The target is an IS66 family transposase from Gluconobacter, and the binder is a 77-residue minibinder.

Target sequence: MTACPSCGGVLRDAGTTTSETLDWVPASVRVVRINRPKCACRACGTLHQAPAPERIVVGCLATPGLIAHVLTSRYCDHLPLYRQSQMLARQGVTLARSTLADWVKAAACWLAPLRDQLMNHVCAAERVFADDTPLPILDPGRNSPSGGVLVAHAPQVL
Starting binder sequence: GELRIPYNFWRDPDGDAFSLRLNMELDGRPGTATIESRRDPDDPDRRHTRITIDTEDDPDLAALMALITHFLPEFLQ

Predicted complex (target, then binder):
Amino acid sequence: MTACPSCGGVLRDAGTTTSETLDWVPASVRVVRINRPKCACRACGTLHQAPAPERIVVGCLATPGLIAHVLTSRYCDHLPLYRQSQMLARQGVTLARSTLADWVKAAACWLAPLRDQLMNHVCAAERVFADDTPLPILDPGRNSPSGGVLVAHAPQVL
Amino acid sequence: GELRIPYNFWRDPDGDAFSLRLNMELDGRPGTATIESRRDPDDPDRRHTRITIDTEDDPDLAALMALITHFLPEFLQ
């Protein structure tokens, strides 16, 4: 609008009133379509294809985020898998309780080696504690006294 | 596949405090999670724990790191 509705004159900027309000955005589940085109070389016939997205459970339908949500809901929020199945069905996604249980089992197999490796590190650190050492001041980007790499193999869903 | 999670761990000699820093990637996007825990000085049966996750708008990686940070600390006490 460039003309004043009262008189037809030119409108000018006179500032802005600002306010804020809270809104609720519910969590939801969606279907993600992944397209992986295949290309063949005209000269040698070799087939090429972009790699599949990384998964923590090989062959699983669920993204890492969905698996994490299921586990967090079950063990942190005490939401049984049968209830989670019902909640997903209300959003139009049919997943059996047994499918969710398979995801939980696979994730546990993945998490257990990470836990075991970290436990071994803690035991070793206890044998080398320095006397009178002040507590380190934790700072983003600062190296801790010891480090390593946790390694896990992605389990396969059959 | 193999999942590799570089980490740094520190714990004081008495077990009153610890920190764990995890670095993770998902589809080439990085994330960092830090767990800091300290025994309550007024109640030795309580611990104060802070979890910081930085994933640059990657909700899948953030959810995965939150999962890991909730399940790992129970045995670090």

Every outcome below comes from computed interface scores, not measured affinities, and the structures are computed too.

The first mutant takes Leu3 to Gln and Ile5 to Met in the binder's first strand, and Leu67 to Met in its helix. Binding of this binder to the target, given these changes, is predicted to drop, so the starting design remains the incumbent. There, Leu3 packs against the target's Trp110 and Ile5 against its Leu114, while their backbones hydrogen-bond to target Ala152 and Leu150. Leu67 rests on target Ala68 and Leu71. The mutant's modelled placement is too uncertain to show what replaces these contacts. Polar Gln in a nonpolar spot is a plausible cost, but the three changes are not separated.

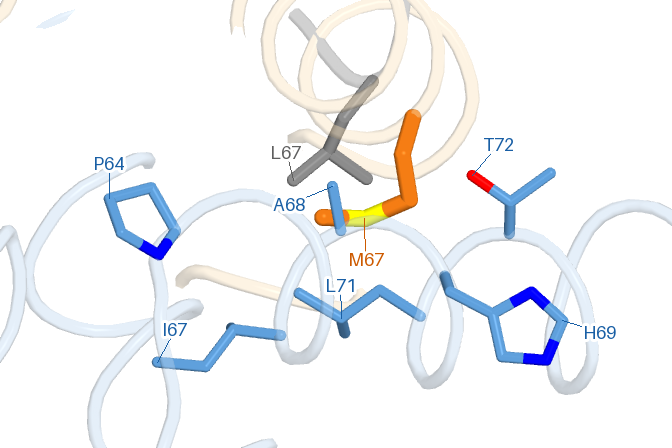
Close-up of Leu67 to Met laid onto the earlier design's pose, with the old side chain gray, the new one orange, and target residues including Pro64, Ala68 and Leu71 blue. In every panel, a dashed line is a polar contact in that particular model; a bond that most other predictions lack is treated as absent in the text.

The next mutant carries Ile5 to Val in strand 1, Arg38 to Lys in strand 3, and Ala63 to Met and Leu64 to Phe in the helix. If these changes are applied to the binder, binding is expected to go down, and the incumbent stands. Ile5 covers target Leu114, and Leu64 touches target Ile56 and Trp110. Ala63 only grazes Gly65 and Ala68 of the target, and Arg38 has no lasting contact. The new contacts cannot be read with confidence. Side-chain size may be the trouble, since Val is shorter than Ile while Met and Phe are bulkier than what they replace.

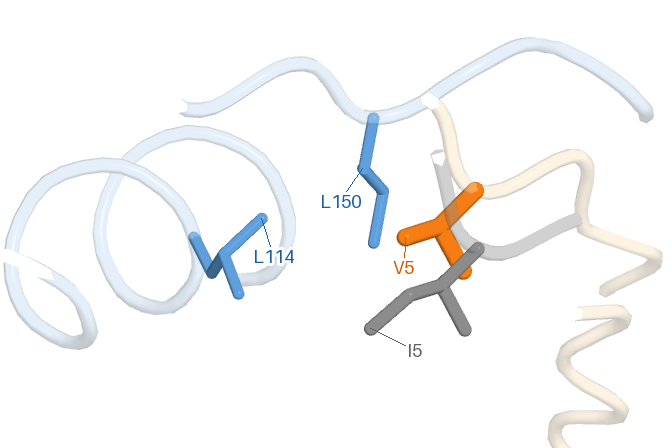
Close-up of Ile5 to Val, with target residues Leu114 and Leu150.

Now Asp12 becomes Glu in a loop, while in the helix Leu67 becomes Glu, Leu72 becomes Ile and Leu76 becomes Gln. If the binder undergoes these changes, its complex with the target is predicted to form less readily; the incumbent is kept. Leu67 sits on target Ala68 and Leu71, Leu72 on Arg115 and Leu118, and Leu76 on Val122, while Asp12 makes only a marginal contact with Leu135. The mutant's pose is unreliable. A likely reason is that Glu67 and Gln76 put charge and polarity against nonpolar neighbors.

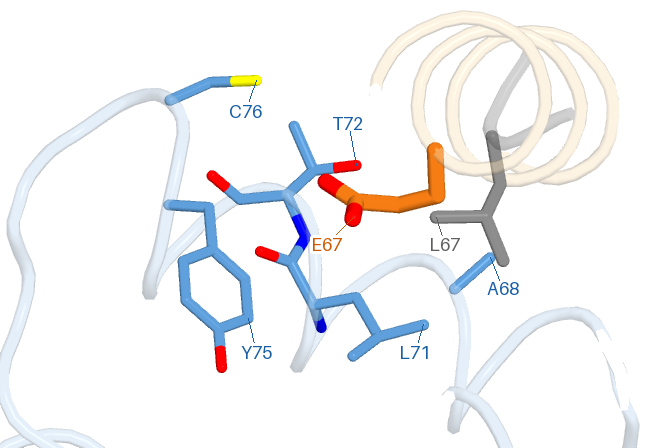
Close-up of Leu67 to Glu, with target residues including Ala68, Leu71 and Tyr75.

Four helix changes follow: Asp60 to Glu, His70 to Val, Phe71 to Tyr and Glu74 to Ser. After them, the predicted affinity for the target is higher, and this mutant becomes the incumbent. Phe71 touches only target Tyr75; Tyr71 keeps that contact, hydrogen-bonds to the same residue, and adds Leu71, Ala108 and Leu111. His70 packs on target Cys76, whereas Val70 lies on Leu71 and Tyr75. Glu60 reaches target Val157, and residue 74 has no steady contact before or after. The whole pose shifts, with binder Leu3 and Ile5 giving up Trp110 and Leu114 while Leu64 and Leu67 gain target contacts. Tyr71's added hydroxyl probably helps, though the four changes share the credit.

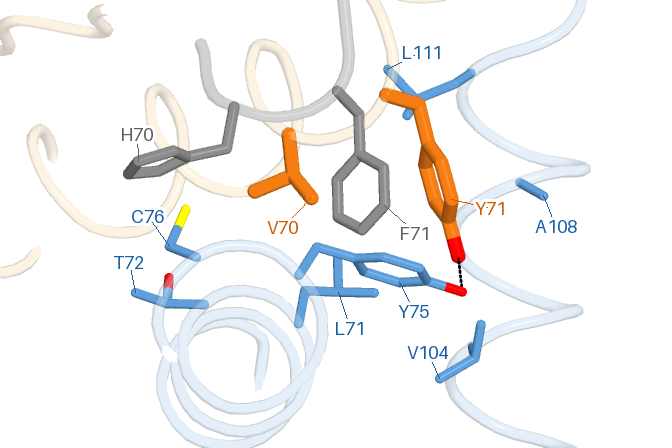
Close-up of Phe71 to Tyr and His70 to Val, with target residues including Leu71, Tyr75, Ala108 and Leu111.

The following mutant has Leu3 to Ala and Tyr7 to Val in strand 1, Ala17 to Glu in strand 2, and Phe75 to Thr in the helix. Binding of this binder to the target, given these changes, is predicted to drop sharply, and the incumbent holds. Tyr7 is packed against target Leu118, His121 and the stretch from Gly147 to Leu150. Leu3 touches Ala154 and Phe75 touches Arg115, while Ala17 touches nothing steadily. No dependable pose emerges for the mutant. Three large side chains shrink at once, which probably strips away much of the packing.

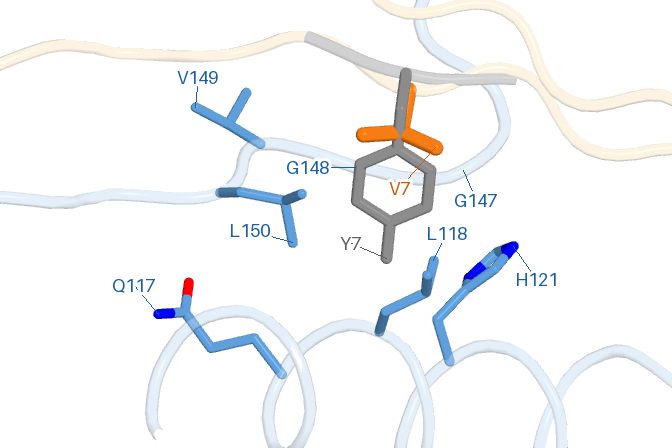
Close-up of Tyr7 to Val laid onto the earlier design's pose, with target residues including Leu118, His121 and Val149.

Next comes a single change, Phe75 to Gln, near the end of the helix. If it is applied to the binder, binding is predicted to go up, and the mutant is the new incumbent. Both side chains pack on target Arg115. Around them, binder Val70 gains Cys76 and Leu72 gains Arg115, while Leu67 loses Pro64 and Tyr71 loses Leu71. With nothing else altered, the gain belongs to this change; a polar, uncharged side chain may suit the charged Arg115 better than an aromatic ring does.

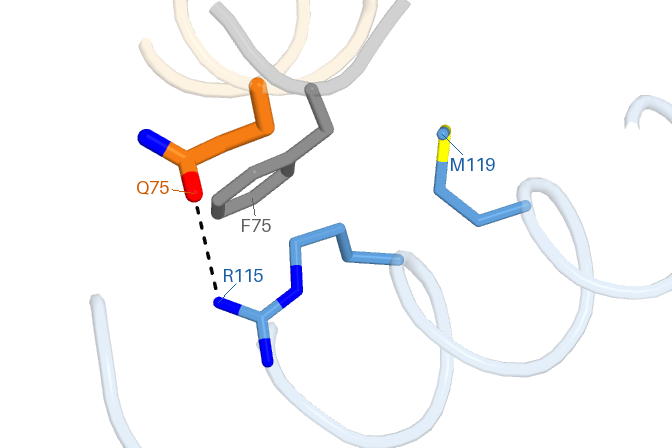
Close-up of Phe75 to Gln, with target residues Arg115 and Met119.

In the next mutant, Thr34 goes to Val, Arg47 to Trp, Thr55 to Ala and Ile68 to Val. If the binder undergoes these changes, its complex with the target is predicted to form more readily, and the incumbent is replaced. The first three positions lack steady target contacts before and after. Val68, in the helix, keeps target Trp110 but gives up Leu111 and Leu114, and binder Trp10 picks up Leu138. These contacts do not explain the gain.

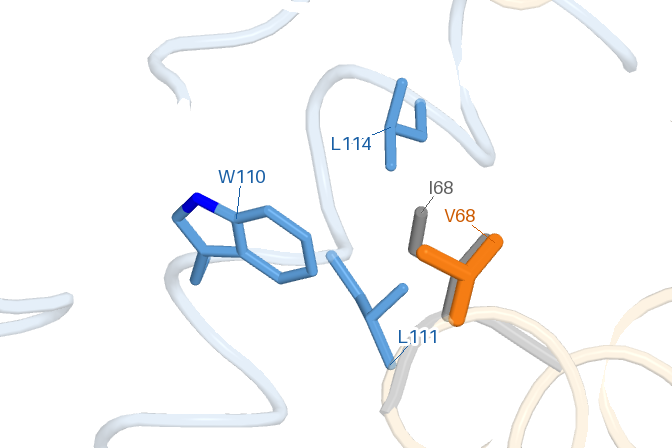
Close-up of Ile68 to Val, with target residues Trp110, Leu111 and Leu114.

Two changes come next, Ser19 to Arg in strand 2 and Ala63 to Asp at the start of the helix's contact surface. After them, the predicted affinity for the target is far lower, so the incumbent stays. Yet Asp63 packs on target Pro64 and Gly65, where Ala63 had only a glancing contact, and residue 19 touches nothing either way. Elsewhere, binder Leu3 loses Ala154, Glu60 loses Val157 and Leu64 loses Pro155. Those losses hardly account for so large a fall, and the two changes are not separated.

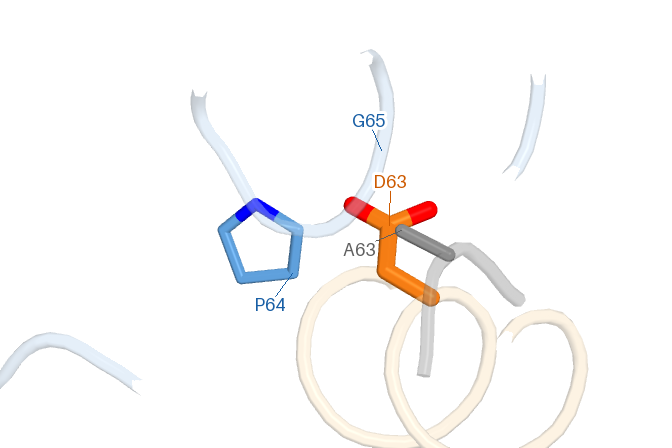
Close-up of Ala63 to Asp, with target residues Pro64 and Gly65.

The next mutant combines Leu3 to Val, Ile5 to Ser and Tyr7 to Val in strand 1 with Tyr71 to Val in the helix. Binding of this binder to the target, given these changes, is predicted to drop steeply, and the incumbent remains. Leu3 packs on target Trp110 and Ala154, Tyr7 covers Leu118 and the Gly147 to Leu150 stretch and hydrogen-bonds to His121, and Tyr71 lies on Tyr75, Ala108 and Leu111. The new arrangement cannot be trusted. Losing two tyrosines removes both aromatic surface and hydroxyl groups, a likely part of the damage.

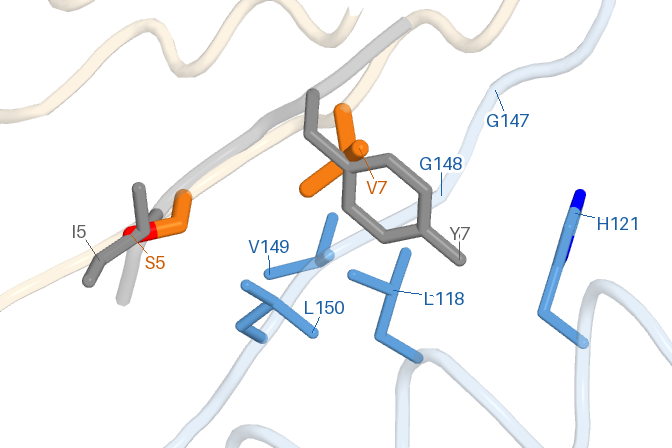
Close-up of Tyr7 to Val and Ile5 to Ser laid onto the earlier design's pose, with target residues including Leu118, His121 and Leu150.

Now Phe9 goes to Ala in strand 1, and Leu67 to Ile, Val70 to Ala and Leu76 to Ala in the helix. If these changes are applied to the binder, binding is predicted to stay about flat, and the incumbent is retained. Ala9 barely reaches target Val122, Ala76 loses Leu118, and Ala70 loses Cys76 while holding Leu71 and Thr72. Ile67 keeps its contacts and adds target Pro64 and Leu71. The pose shifts, and binder Tyr7 trades Gly147 for Leu114 and Gln117. Gains and losses may simply offset each other.

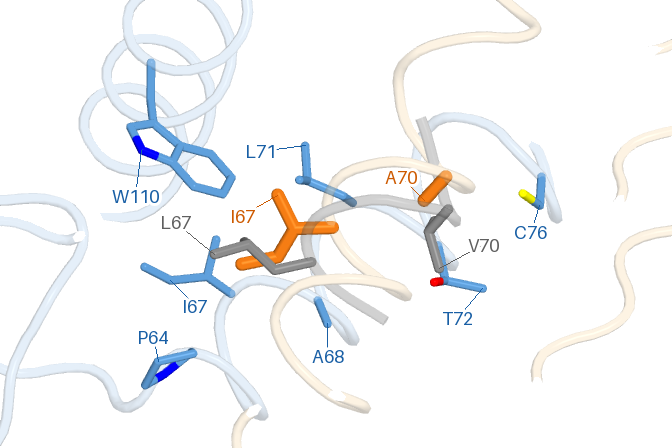
Close-up of Leu67 to Ile and Val70 to Ala, with target residues including Pro64, Ala68, Leu71 and Trp110.

Leu3 to Ile, Leu22 to Gln, Tyr71 to Lys and Gln75 to Lys make up the next mutant. If the binder undergoes these changes, its complex with the target is predicted to form far less readily, and the incumbent stands. Gln75 hydrogen-bonds to target Arg115 and packs on it, Tyr71 sits on Tyr75, Ala108 and Leu111, and Leu22 just brushes Leu150. The mutant's contacts are not resolved. Lys75 would set positive charge beside positive Arg115, a probable penalty among several candidates.

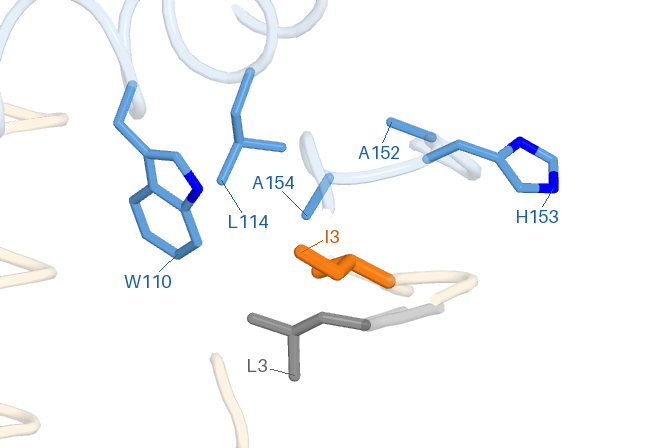
Close-up of Leu3 to Ile, with target residues including Trp110, Ala152 and Ala154.

A lone change follows, Arg50 to Asn in strand 4. After it, the predicted affinity for the target is about the same, and the incumbent is kept. Neither side chain meets the target. Binder Leu67 gains Pro64 and Trp10 loses Leu138. The level result fits a position away from the interface.

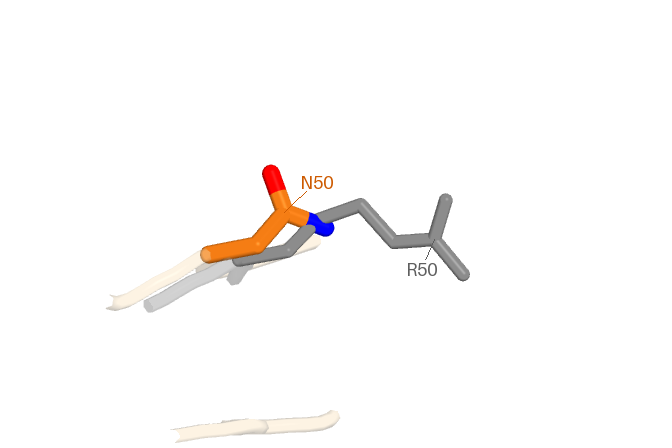
Close-up of Arg50 to Asn, with no target residue near enough to be drawn.

The next mutant has Phe9 to His, Leu22 to Val, Gln75 to Phe and Leu76 to Glu. Binding of this binder to the target, given these changes, is predicted to drop heavily, so the incumbent stays. Phe9 packs on target Val122, Leu76 on Leu118, and Gln75 on Arg115 with a hydrogen bond. What the new side chains touch is unclear. Charged Glu76 facing nonpolar Leu118 is a likely cost, and Phe75 undoes a change that helped on its own.

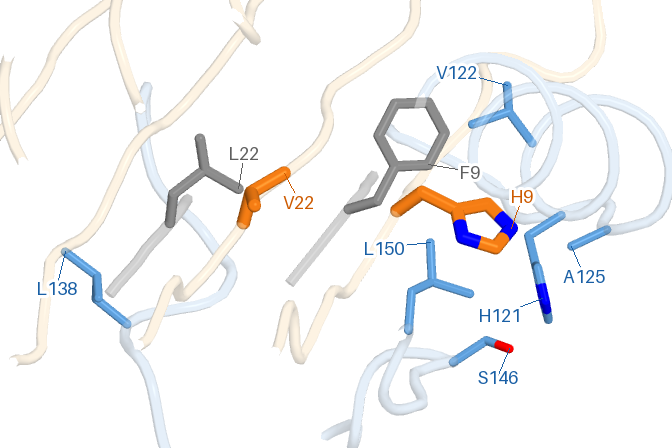
Close-up of Phe9 to His and Leu22 to Val, with target residues including Val122, Ser146 and Leu150.

Leu22 to Phe in strand 2 now joins Val68 to Thr in the helix. If these changes are applied to the binder, binding is predicted to go down, and the incumbent remains. Phe22 actually packs on target Leu150, which Leu22 only skimmed, and Thr68 still touches Trp110. Binder Trp10 loses Leu138. Thr's extra polarity against Trp110 may cost something, but the contacts give no firm explanation.

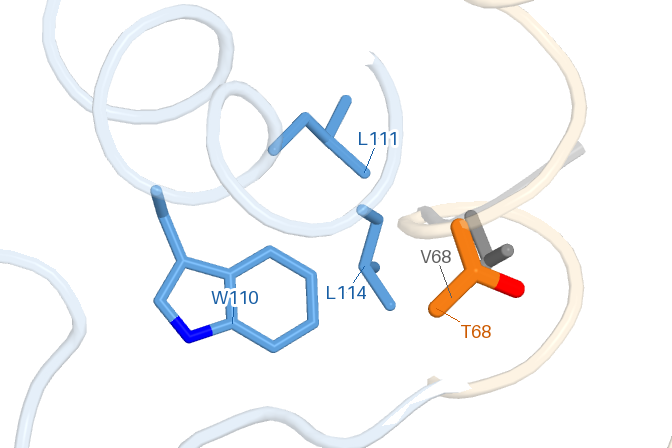
Close-up of Val68 to Thr, with target residues Trp110, Leu111 and Leu114.

The next set is Leu3 to Phe, Leu20 to Pro, Glu60 to Gln and Leu64 to Tyr. If the binder undergoes these changes, its complex with the target is predicted to form much less readily, and the incumbent holds. Leu3 packs on target Trp110 and Ala154, Leu20 on Leu118, Glu60 on Val157 and Leu64 on Pro155. The mutant's pose is too doubtful to compare. Proline lacks the backbone hydrogen that strands use for pairing, so Pro20 may well disturb strand 2.

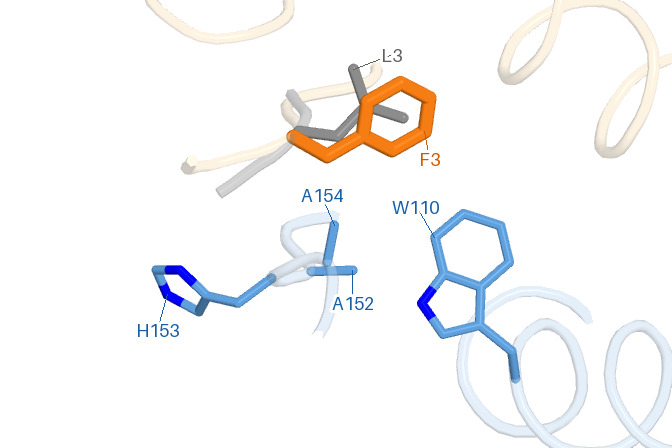
Close-up of Leu3 to Phe, with target residues including Trp110, Ala152 and Ala154.

Two neighboring helix changes follow, Val70 to Asn and Tyr71 to Phe. After them, the predicted affinity for the target is lower, and the incumbent is unchanged. Asn70 hydrogen-bonds to target Thr72 but loses Leu71 and Cys76. Phe71 keeps Tyr75, Ala108 and Leu111 and adds Leu71. The polar Asn probably gives up more nonpolar packing than its hydrogen bond repays, though Phe71 may contribute.

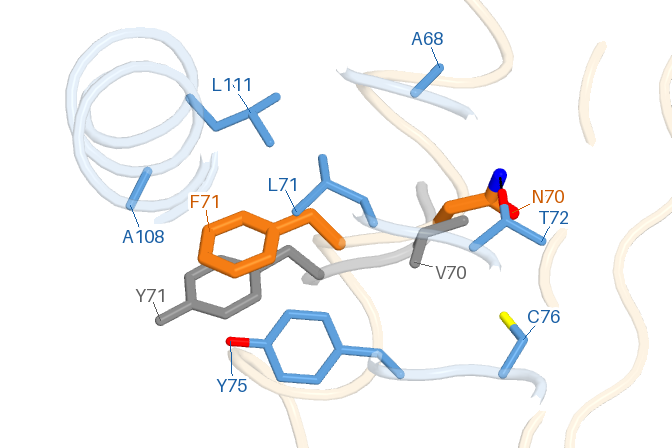
Close-up of Val70 to Asn and Tyr71 to Phe, with target residues including Leu71, Thr72, Tyr75 and Cys76.

Asn8 to Leu and Trp10 to Met in strand 1 now accompany Glu60 to Val and Tyr71 to Phe in the helix. Binding of this binder to the target, given these changes, is predicted to drop severely, and the incumbent stays. The side chain of Trp10 hydrogen-bonds to the backbone of target Leu138 and packs on Leu138 and Pro140. Asn8 lightly touches Ser146 and Gly147, and Glu60 packs on Val157. No trustworthy pose shows the replacements. Met cannot supply Trp's aromatic ring or its hydrogen bond, one probable loss among four changes.

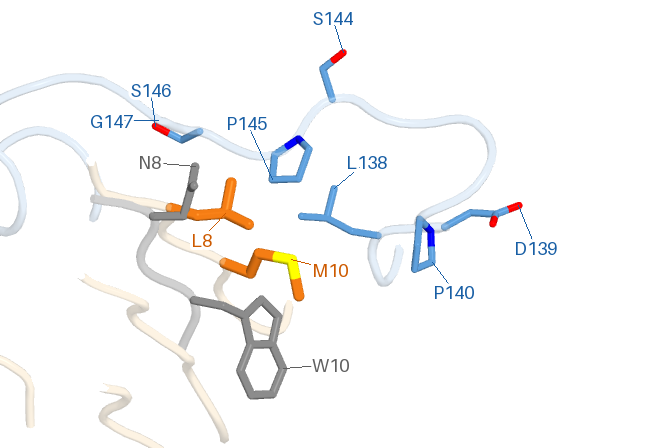
Close-up of Trp10 to Met and Asn8 to Leu, with target residues including Leu138, Pro140 and Ser146.

The next mutant takes Met24 to Phe in strand 2, Arg50 to Asn in strand 4 and Thr69 to Ala in the helix. If these changes are applied to the binder, binding is predicted to go up, and the mutant becomes the incumbent. None of the three positions steadily touches the target, before or after. Binder Pro6 gains Val149, Arg46 gains His78 and Ala63 gains Pro64, while Glu2, Arg4 and Trp10 each lose a contact. Asn50 alone left binding level, so the gain rests with the other two changes or with the combination; the contacts do not say why.

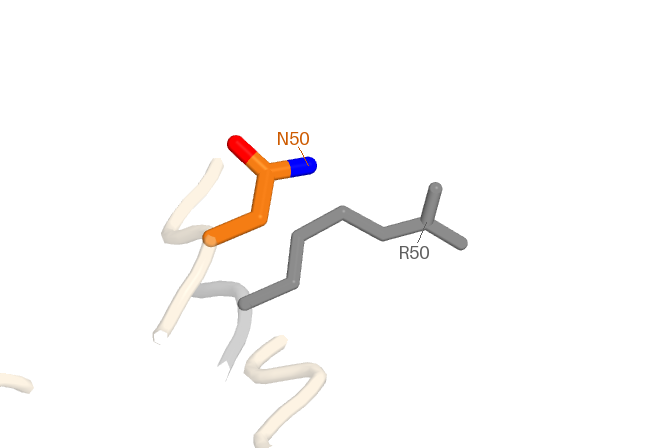
Close-up of Arg50 to Asn, with no target residue near enough to be drawn.

Ala63 to Asp returns, this time with Leu67 to His one turn along the helix. If the binder undergoes these changes, its complex with the target is predicted to form more readily, and this mutant takes over as the incumbent. His67 keeps target Pro64, Ile67 and Ala68, adds Leu71 and Trp110, and hydrogen-bonds to Trp110 and to the backbones of Pro64 and Ala68. Asp63 packs on Pro64 and Gly65, and binder Leu3 regains Trp110. His is both aromatic and polar, which may let it pack and hydrogen-bond here. Asp63 also appeared in the mutant with Arg19 that fell far, so its own effect remains open.

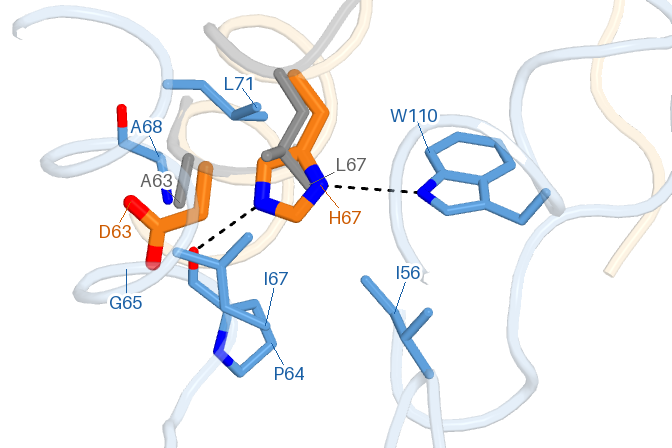
Close-up of Leu67 to His and Ala63 to Asp, with target residues including Pro64, Ala68, Leu71 and Trp110.

This last mutant is the best design of all, and its binding is predicted to be far better than the starting design's.

Final binder sequence: GELRIPYNFWRDPDGDAFSLRLNFELDGRPGTAVIESRRDPDDPDRWHTNITIDAEDDPELADLMAHVAVYLPSQLQ

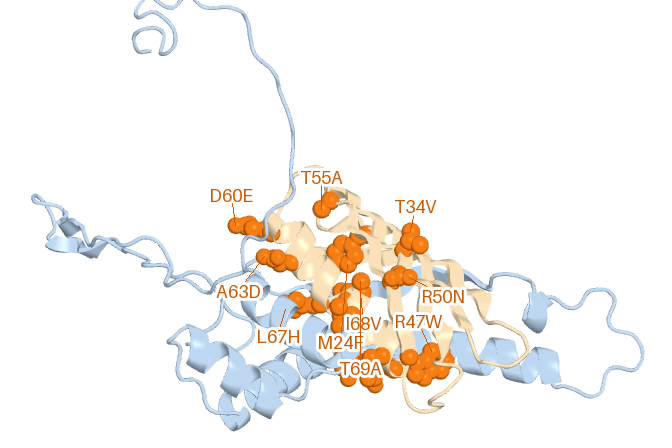
The whole final complex, with the target pale blue, the binder pale orange, and the side chains that differ from the start shown as orange spheres.

The predictions favor a binder that meets this target with one edge strand and one helix. In the strand, the backbones of Gly1, Leu3, Ile5, Tyr7 and Phe9 pair with target residues 146 to 154. Leu3 and Ile5 supply nonpolar side chains and Tyr7 a large aromatic one; every mutant that altered any of these three fell, though always with other changes aboard. Trp10 also looks worth keeping, on thinner evidence. Phe9 seems more forgiving, since a mutant with Ala there held level.

In the helix, position 67 does best as His, while Ile was tolerated in a level mutant and Glu sat in one that fell. Small nonpolar residues suit 68 and 70, where Thr and Asn accompanied losses. Tyr is favored at 71, and Leu at 72 and 76, although Ala76 was tolerated in the level mutant. Gln at 75, beside target Arg115, is the one gain traced to a single change; Lys and a return to Phe there both came with large falls. What to avoid, then, is charge against the target's nonpolar helix surface, positive charge near Arg115, and shrinking the strand's large side chains. Positions off the interface can matter too: changes there accompanied predicted gains that the contacts leave unexplained.